The target was PilT, a bacterial twitching motility protein that powers retraction of type IV pili. Its site was a largely helical surface with adjoining loops, and the binder was an antibody Fv.

Target sequence: MILLDTHALLWWALDPAKLSETARAWCERMEVEGGFASSISIWEIGVKVQRGKLELGISTDELARRIADSAVVELLSVDCSTWIRSLALPWEHRDPADRVIVATALLRGLPVLTKDARIHAFAGANCIW

Starting Fv: VH: QVQLQESGPGLVKPSQTLSLTCSFSGFKSKSSGNNIGWIRQPSGKGLEWLAYIKYNGSTNYNPSLKSRLTISKDTSKNQVSLKITSVTAADTAVYFCARIILSIRFYWGQGTLVTVSS VL: DIQMTQSTSSLSASVGDRVTITCRASQRINRNLAWYQQKPGKAVKLLIYYASSLQSGVPSRFSGSGSGTDYTLTISSLQQEDFATYFCQQSNSYPWTFGQGTKLEIK

Predicted structure:
Amino acid sequence: MILLDTHALLWWALDPAKLSETARAWCERMEVEGGFASSISIWEIGVKVQRGKLELGISTDELARRIADSAVVELLSVDCSTWIRSLALPWEHRDPADRVIVATALLRGLPVLTKDARIHAFAGANCIW
Amino acid sequence: QVQLQESGPGLVKPSQTLSLTCSFSGFKSKSSGNNIGWIRQPSGKGLEWLAYIKYNGSTNYNPSLKSRLTISKDTSKNQVSLKITSVTAADTAVYFCARIILSIRFYWGQGTLVTVSS
Amino acid sequence: DIQMTQSTSSLSASVGDRVTITCRASQRINRNLAWYQQKPGKAVKLLIYYASSLQSGVPSRFSGSGSGTDYTLTISSLQQEDFATYFCQQSNSYPWTFGQGTKLEIK
């Protein structure tokens, strides 16, 4: 099973041409086995839409509802232990969403599906792209 | 790969109840979902969505047919069933089940022909 | 209900041609549109979803475009295996509805 970062989640849902061949193969496997994303990714998408940096064609609420209703990706809530783990990561990258995603992956023993070079560079993360 | 197969009676007499079954396999966990819809295609006519059942049991029906339709699932058998009551010749069609992802991607079975004839 | 109109029911073309099939919704569907290919004796195949997203395993000669109410499927260089019936389908609101189909035939 895998945990999708925000871009991987968005691309799996709406724009799979942007997935690498390897990422696409993992998403096809995920459609059979299940997978995960953090609910912070919905927040990230929503912020980008509000700032005019992303156009979905549907509301962020509708996207989140469709992801949850798909029964392919489970949207994980962010509890206090995850927030604390995100703060404790020995990683100079300060983006809260990326830290929460990596913390979630570490706590659950999951590889992260991500194109982000900063996440790939973090020695504690197991990344796929 | 998720595999879908429709089965049905082939021939049904008018006024009877038509019963269809969609059998599916290839799911490895409950969280991978089994959101299943039914679509039909009468000969020489367009496609018509009939019903949709989600993994959690919630249902949606085509309003024009709702009074005659019942969709249900048996998770222990990996099956979804559709019943259509009081059939007429207008119900003669190829019937498809489909796995539905994100409400926008339909992955179809091969279809099964049902003929309503007296 | 949202009506989906494919104004062309049949289209003749030759191998190598560029082909465009159109689909119009009776109201805005917010890119919640898919394209399907149907051949006799074969399962219905998803080609394009969310107006322009190419399904895995579909050749890159297929593309989709459009927004609002007007959508198109384009085949950039027609191959022998592309002769089939093509349907659009909206998933913006229940009931989900389909276009009547466009049959692509050998000229």

Numbering is sequential along each chain; binder residues are marked VH or VL, and unmarked residues are the target's. Initially, CDR-H1 lay along Val32, Glu33 and Ala71, CDR-H2 covered Asp69, CDR-H3 reached Trp12, Glu31 and Arg66, and VL rested against Leu14 and Pro16. All structures and binding effects were computed rather than measured.

## Trial 1

The VH Lys28Ser/Ser31Leu variant was predicted to bind far better than the starting design and became the running best. In CDR-H1, VH Ser28 retained the lysine's packing against Glu33 and added a backbone-to-backbone hydrogen bond with Val32. VH Leu31 packed against Val32 and Glu33, where serine had only grazed the surface. Nearby, VH Phe27, VH Lys30 and VH Ser32 gained contacts with Val32, Met1 and Ala71, respectively, suggesting that the pair seated the whole loop more closely.

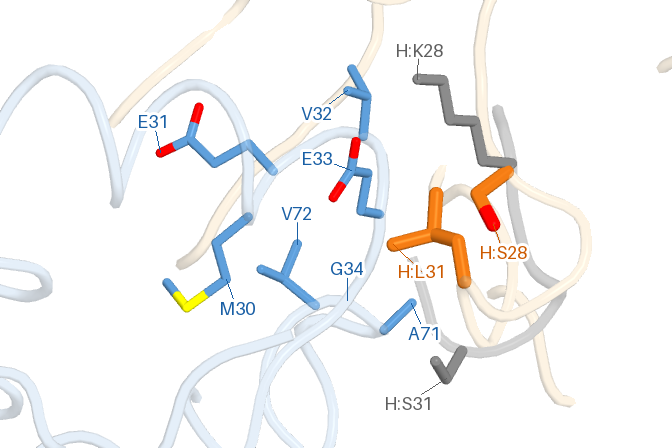
VH Lys28Ser/Ser31Leu near Val32, Glu33 and Ala71, with old side chains gray, new ones orange and target residues blue. In every panel, a dashed line is a polar contact in that particular model; the text counts only contacts that most of the models share.

## Trial 2

Introduced together, VH Leu102Phe/VL Asn30Ser lowered predicted affinity and were dropped. In CDR-H3, VH Leu102 had nestled among Trp12, Ala13, Arg66, Ile67 and Ser70. Phenylalanine exchanged Trp12 and Ser70 for Leu14 and Leu63, perhaps because a rigid ring fitted differently. VL position 30, in CDR-L1, only brushed Gly57 with either residue.

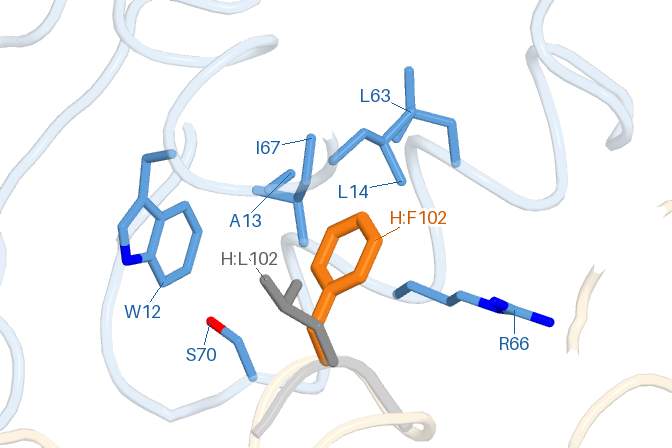
VH Leu102Phe among Trp12, Ala13, Leu14, Leu63, Arg66 and Ile67.

## Trial 3

In the calculations, VH Leu31Tyr/VL Ser91Val appeared to compromise binding and was set aside. The tyrosine kept leucine's partners, reached Gly34 and Ala71, and hydrogen-bonded to the Ala71 backbone. In CDR-L3, a marginal contact with Arg66 became a hydrogen bond from the VL Val91 backbone. However, VH Lys30 and VH Ser32 lost their packing, so the larger ring may have displaced its neighbours.

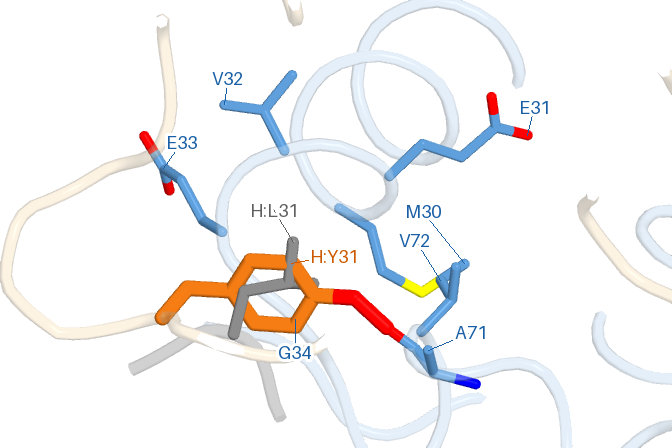
VH Leu31Tyr beside Val32, Glu33, Gly34 and Ala71.

## Trial 4

The VH Tyr107Leu/VL Ser53Arg variant was predicted to bind far worse and was discarded. VH Tyr107 in CDR-H3 had scarcely reached Glu31, while VL Ser53 in CDR-L2 had lain against Pro16. Arginine may have been too bulky there, but no reliable complex emerged to support this.

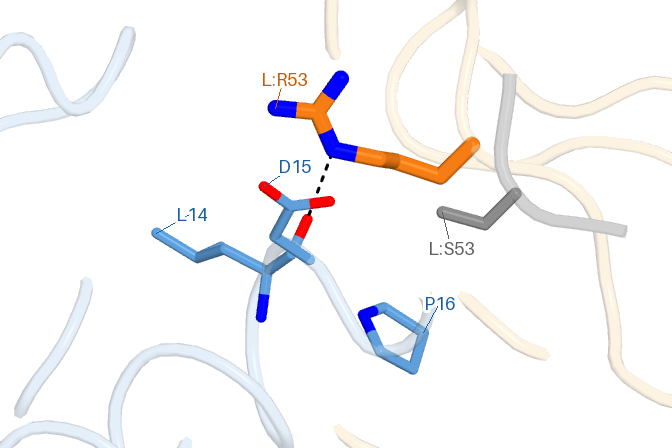
VL Ser53Arg near Leu14, Asp15 and Pro16.

## Trial 5

Placed in the running best, VH Asn34Asp/VL Tyr50Asn sharply reduced expected affinity and was rejected. VL Tyr50 in CDR-L2 had covered Leu14 and hydrogen-bonded to the Leu56 backbone, roles the shorter asparagine probably could not fill. The aspartate added charge in CDR-H1, where VH Asn34 had skimmed Ala71. The variant's own contacts were uncertain.

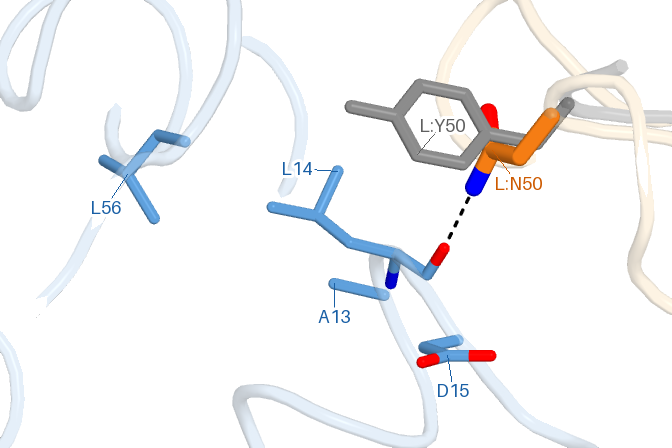
VL Tyr50Asn with Ala13, Leu14, Asp15 and Leu56.

## Trial 6

As modelled, VH Ser28Tyr/Lys30Pro appeared to weaken binding greatly and was not retained. VH Tyr28 lost the hydrogen bond to Val32 and the packing against Glu33, VH Pro30 left Met1, and VH Leu31 no longer packed against either of its partners. Tyrosine's bulk, proline's constrained backbone or both may have distorted CDR-H1.

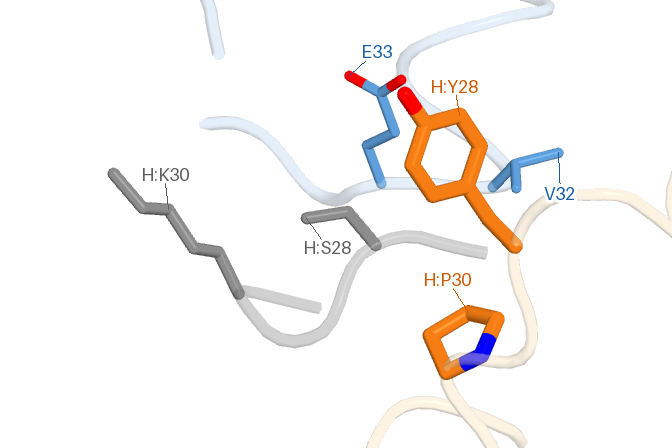
VH Ser28Tyr/Lys30Pro near Val32 and Glu33, with the earlier binder overlaid on the new pose.

## Trial 7

The VH Gly33Gln variant was computed to bind far worse and was dropped. This CDR-H1 glycine had touched Ala71 only lightly, yet the variant could not be placed with confidence. The position may have required glycine's small size or backbone freedom.

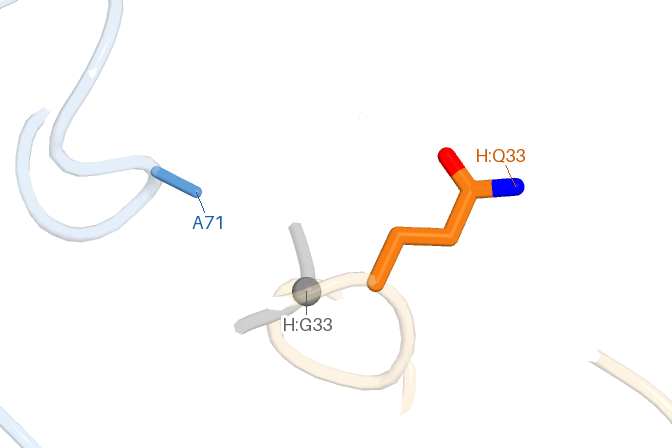
VH Gly33Gln beside Ala71.

## Trial 8

Introduced into the binder, VH Phe27Tyr/Arg105His gave much lower predicted affinity, leaving the running best unchanged. VH Phe27 had packed against Val32, and VH Arg105 in CDR-H3 had formed a salt bridge with Glu31 and a hydrogen bond to the Trp12 backbone. Histidine, shorter and mostly neutral, probably could not replace it, although without a dependable pose the added tyrosine hydroxyl also remained suspect.

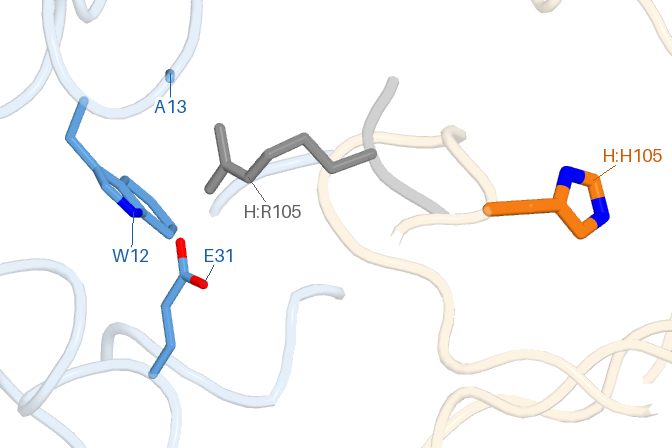
VH Arg105His near Trp12, Ala13 and Glu31, overlaid on the earlier pose.

## Trial 9

In the calculations, VH Ser28Leu/Leu102Phe appeared to impair binding severely and was discarded. Both substitutions enlarged side chains at close contacts, the first beside Val32 and Glu33, the second between Trp12 and Ile67. Crowding was plausible, but the new arrangement was unresolved.

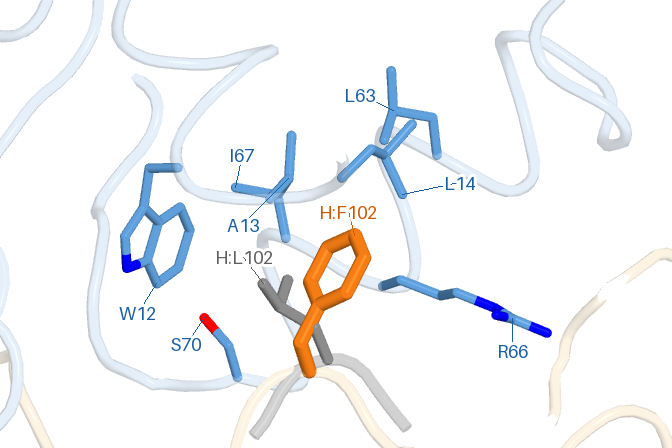
VH Leu102Phe with Trp12, Ala13, Arg66, Ile67 and Ser70.

## Trial 10

The VH Lys30Arg variant showed essentially no predicted gain or loss, and lysine was kept. Both residues packed against Met1, suggesting that either long, basic side chain suited this part of CDR-H1. Elsewhere, VH Lys54 came near the like-charged Arg65.

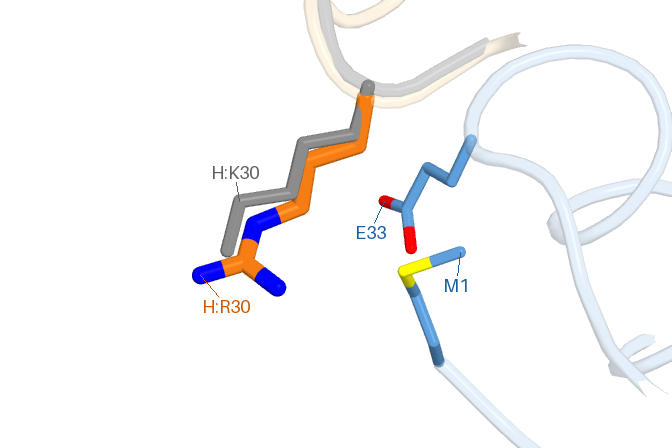
VH Lys30Arg near Met1 and Glu33.

## Trial 11

Introduced alone, VH Ile104Leu improved predicted affinity and was carried forward. Both isomers made only glancing contact from CDR-H3 with Ala13, Leu14 and Arg66. VL Tyr50 gained a hydrogen bond to the Gly57 backbone, while VH Leu102 lost its packing against Ser70. Altered branching may have shifted the fit, but the residue's own contacts did not explain the gain.

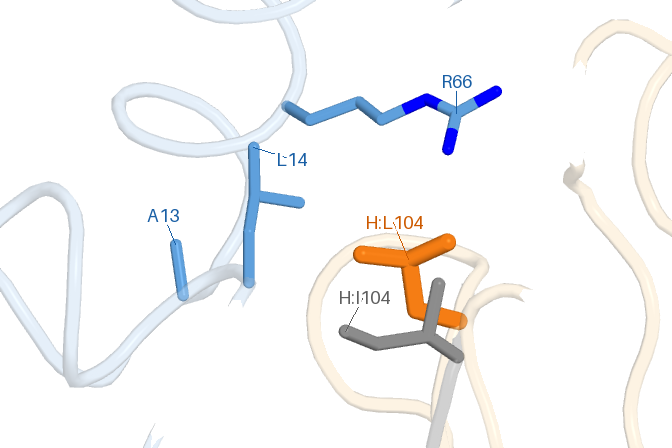
VH Ile104Leu beside Ala13, Leu14 and Arg66.

## Trial 12

As modelled, VH Ser28Leu/Leu31Glu appeared to compromise binding heavily and was rejected. VH Leu28 touched Val32 but lacked serine's backbone hydrogen bond and Glu33 contact. VH Glu31 gave up leucine's packing and merely grazed Ala71, possibly repelled by target Glu31 and Glu33. VH Gly33 gained a backbone hydrogen bond with Ala71, but VH Lys30 and VH Ser32 lost their packing, and VL Tyr50 its bond to Gly57.

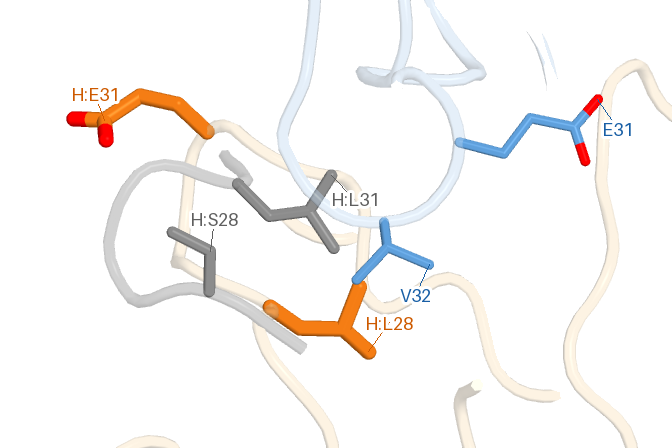
VH Ser28Leu/Leu31Glu near target Glu31 and Val32, with the earlier binder overlaid on the new pose.

## Trial 13

The VH Arg105Glu/VL Ser53Lys variant was predicted to bind far worse and was dropped. An acid replaced the salt-bridge partner of Glu31, probably causing repulsion. Lysine replaced a compact serine that had hydrogen-bonded to the Leu14 backbone and touched Pro16. No trustworthy pose was obtained, and the two effects could not be separated.

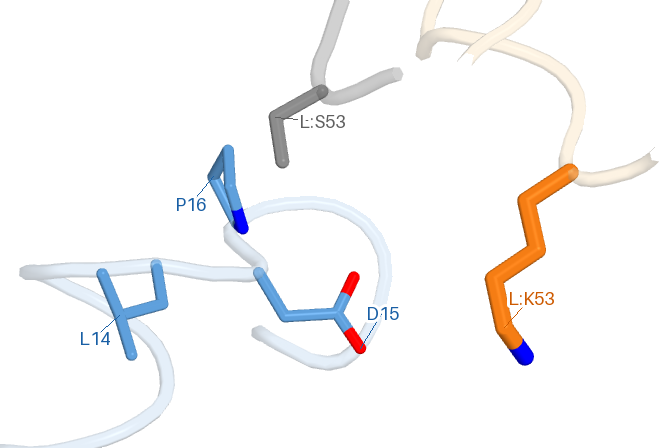
VL Ser53Lys near Leu14, Asp15 and Pro16, overlaid on the earlier pose.

## Trial 14

Added to the running best, VH Ser28Tyr/VL Ser53Asn greatly reduced computed affinity and was not kept. VL Asn53 preserved serine's contacts with Leu14 and Pro16. VH Tyr28 still met Glu33 but lost the Val32 hydrogen bond, and packing by VH Lys30 and VH Leu31 disappeared, making CDR-H1 the likelier source of the loss.

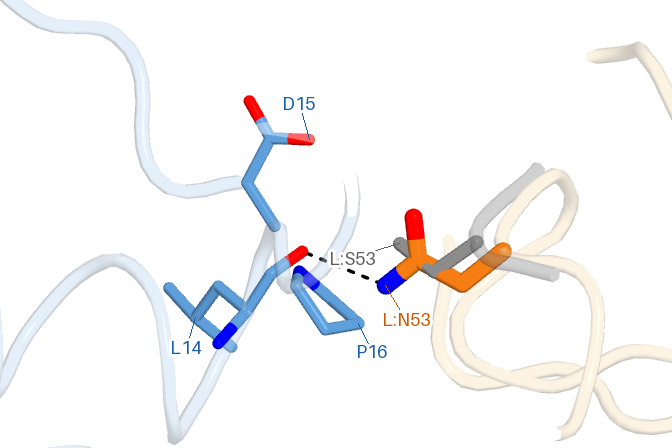
VL Ser53Asn beside Leu14, Asp15 and Pro16.

## Trial 15

In the calculations, VH Arg105Ser appeared to weaken binding sharply and was discarded. Serine had neither the reach nor the charge for the Glu31 salt bridge, and the binding mode became uncertain. This single substitution suggested that the arginine was a key anchor, consistent with the histidine and glutamate variants.

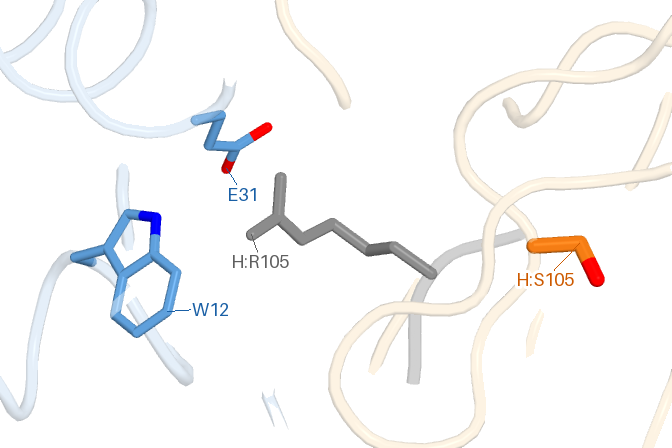
VH Arg105Ser near Trp12 and Glu31, overlaid on the earlier pose.

## Trial 16

The VH Asn56Lys/VL Arg31Lys variant was predicted to bind better and became the running best. VH position 56 in CDR-H2 made no persistent target contact before or after. In CDR-L1, VL Lys31 just reached Gly57, whereas arginine had no stable partner. These contacts did not account for the improvement.

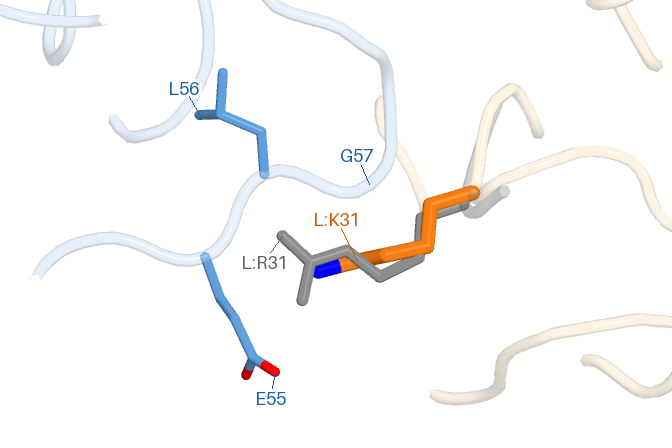
VL Arg31Lys near Glu55, Leu56 and Gly57.

## Final design and target preferences

The best design combined VH Lys28Ser/Ser31Leu/Asn56Lys/Ile104Leu with VL Arg31Lys. It had a confidently modelled interface and was predicted to bind far better than the starting Fv.

Final Fv: VH: QVQLQESGPGLVKPSQTLSLTCSFSGFSSKLSGNNIGWIRQPSGKGLEWLAYIKYKGSTNYNPSLKSRLTISKDTSKNQVSLKITSVTAADTAVYFCARIILSLRFYWGQGTLVTVSS VL: DIQMTQSTSSLSASVGDRVTITCRASQRINKNLAWYQQKPGKAVKLLIYYASSLQSGVPSRFSGSGSGTDYTLTISSLQQEDFATYFCQQSNSYPWTFGQGTKLEIK

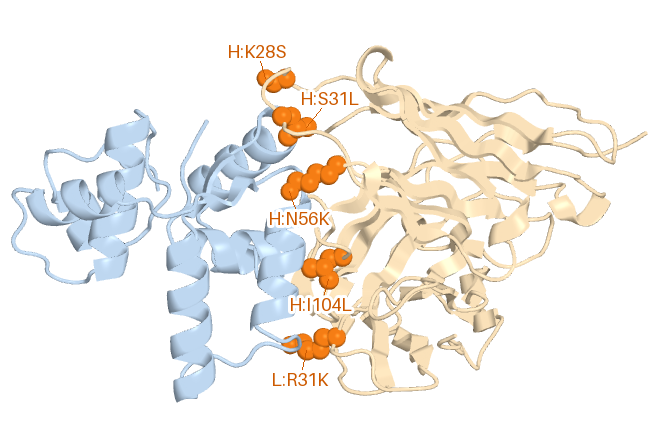
The final complex, with PilT pale blue, the Fv pale orange and substituted side chains as orange spheres.

The predictions favored a CDR-H1 lying closely along Val32 and Glu33, with a small serine at VH 28, an aliphatic leucine at VH 31, lysine or arginine at VH 30 and glycine at VH 33. In CDR-H3, they favored VH Arg105 opposite Glu31, VH Leu102 against Trp12 and Ile67, and leucine over isoleucine at VH 104. An aromatic VL Tyr50 and a small, polar VL Ser53 covered Leu14 and Pro16, while VH Lys54 and VH Tyr55 engaged Asp69 but were never varied.

The clearest changes to avoid were removing VH Arg105 and enlarging VH Gly33. On the weaker evidence of paired substitutions, the predictions also disfavored bulk at VH 28, proline at VH 30, tyrosine or glutamate at VH 31, phenylalanine at VH 102, loss of the ring at VL 50 and long, basic side chains at VL 53.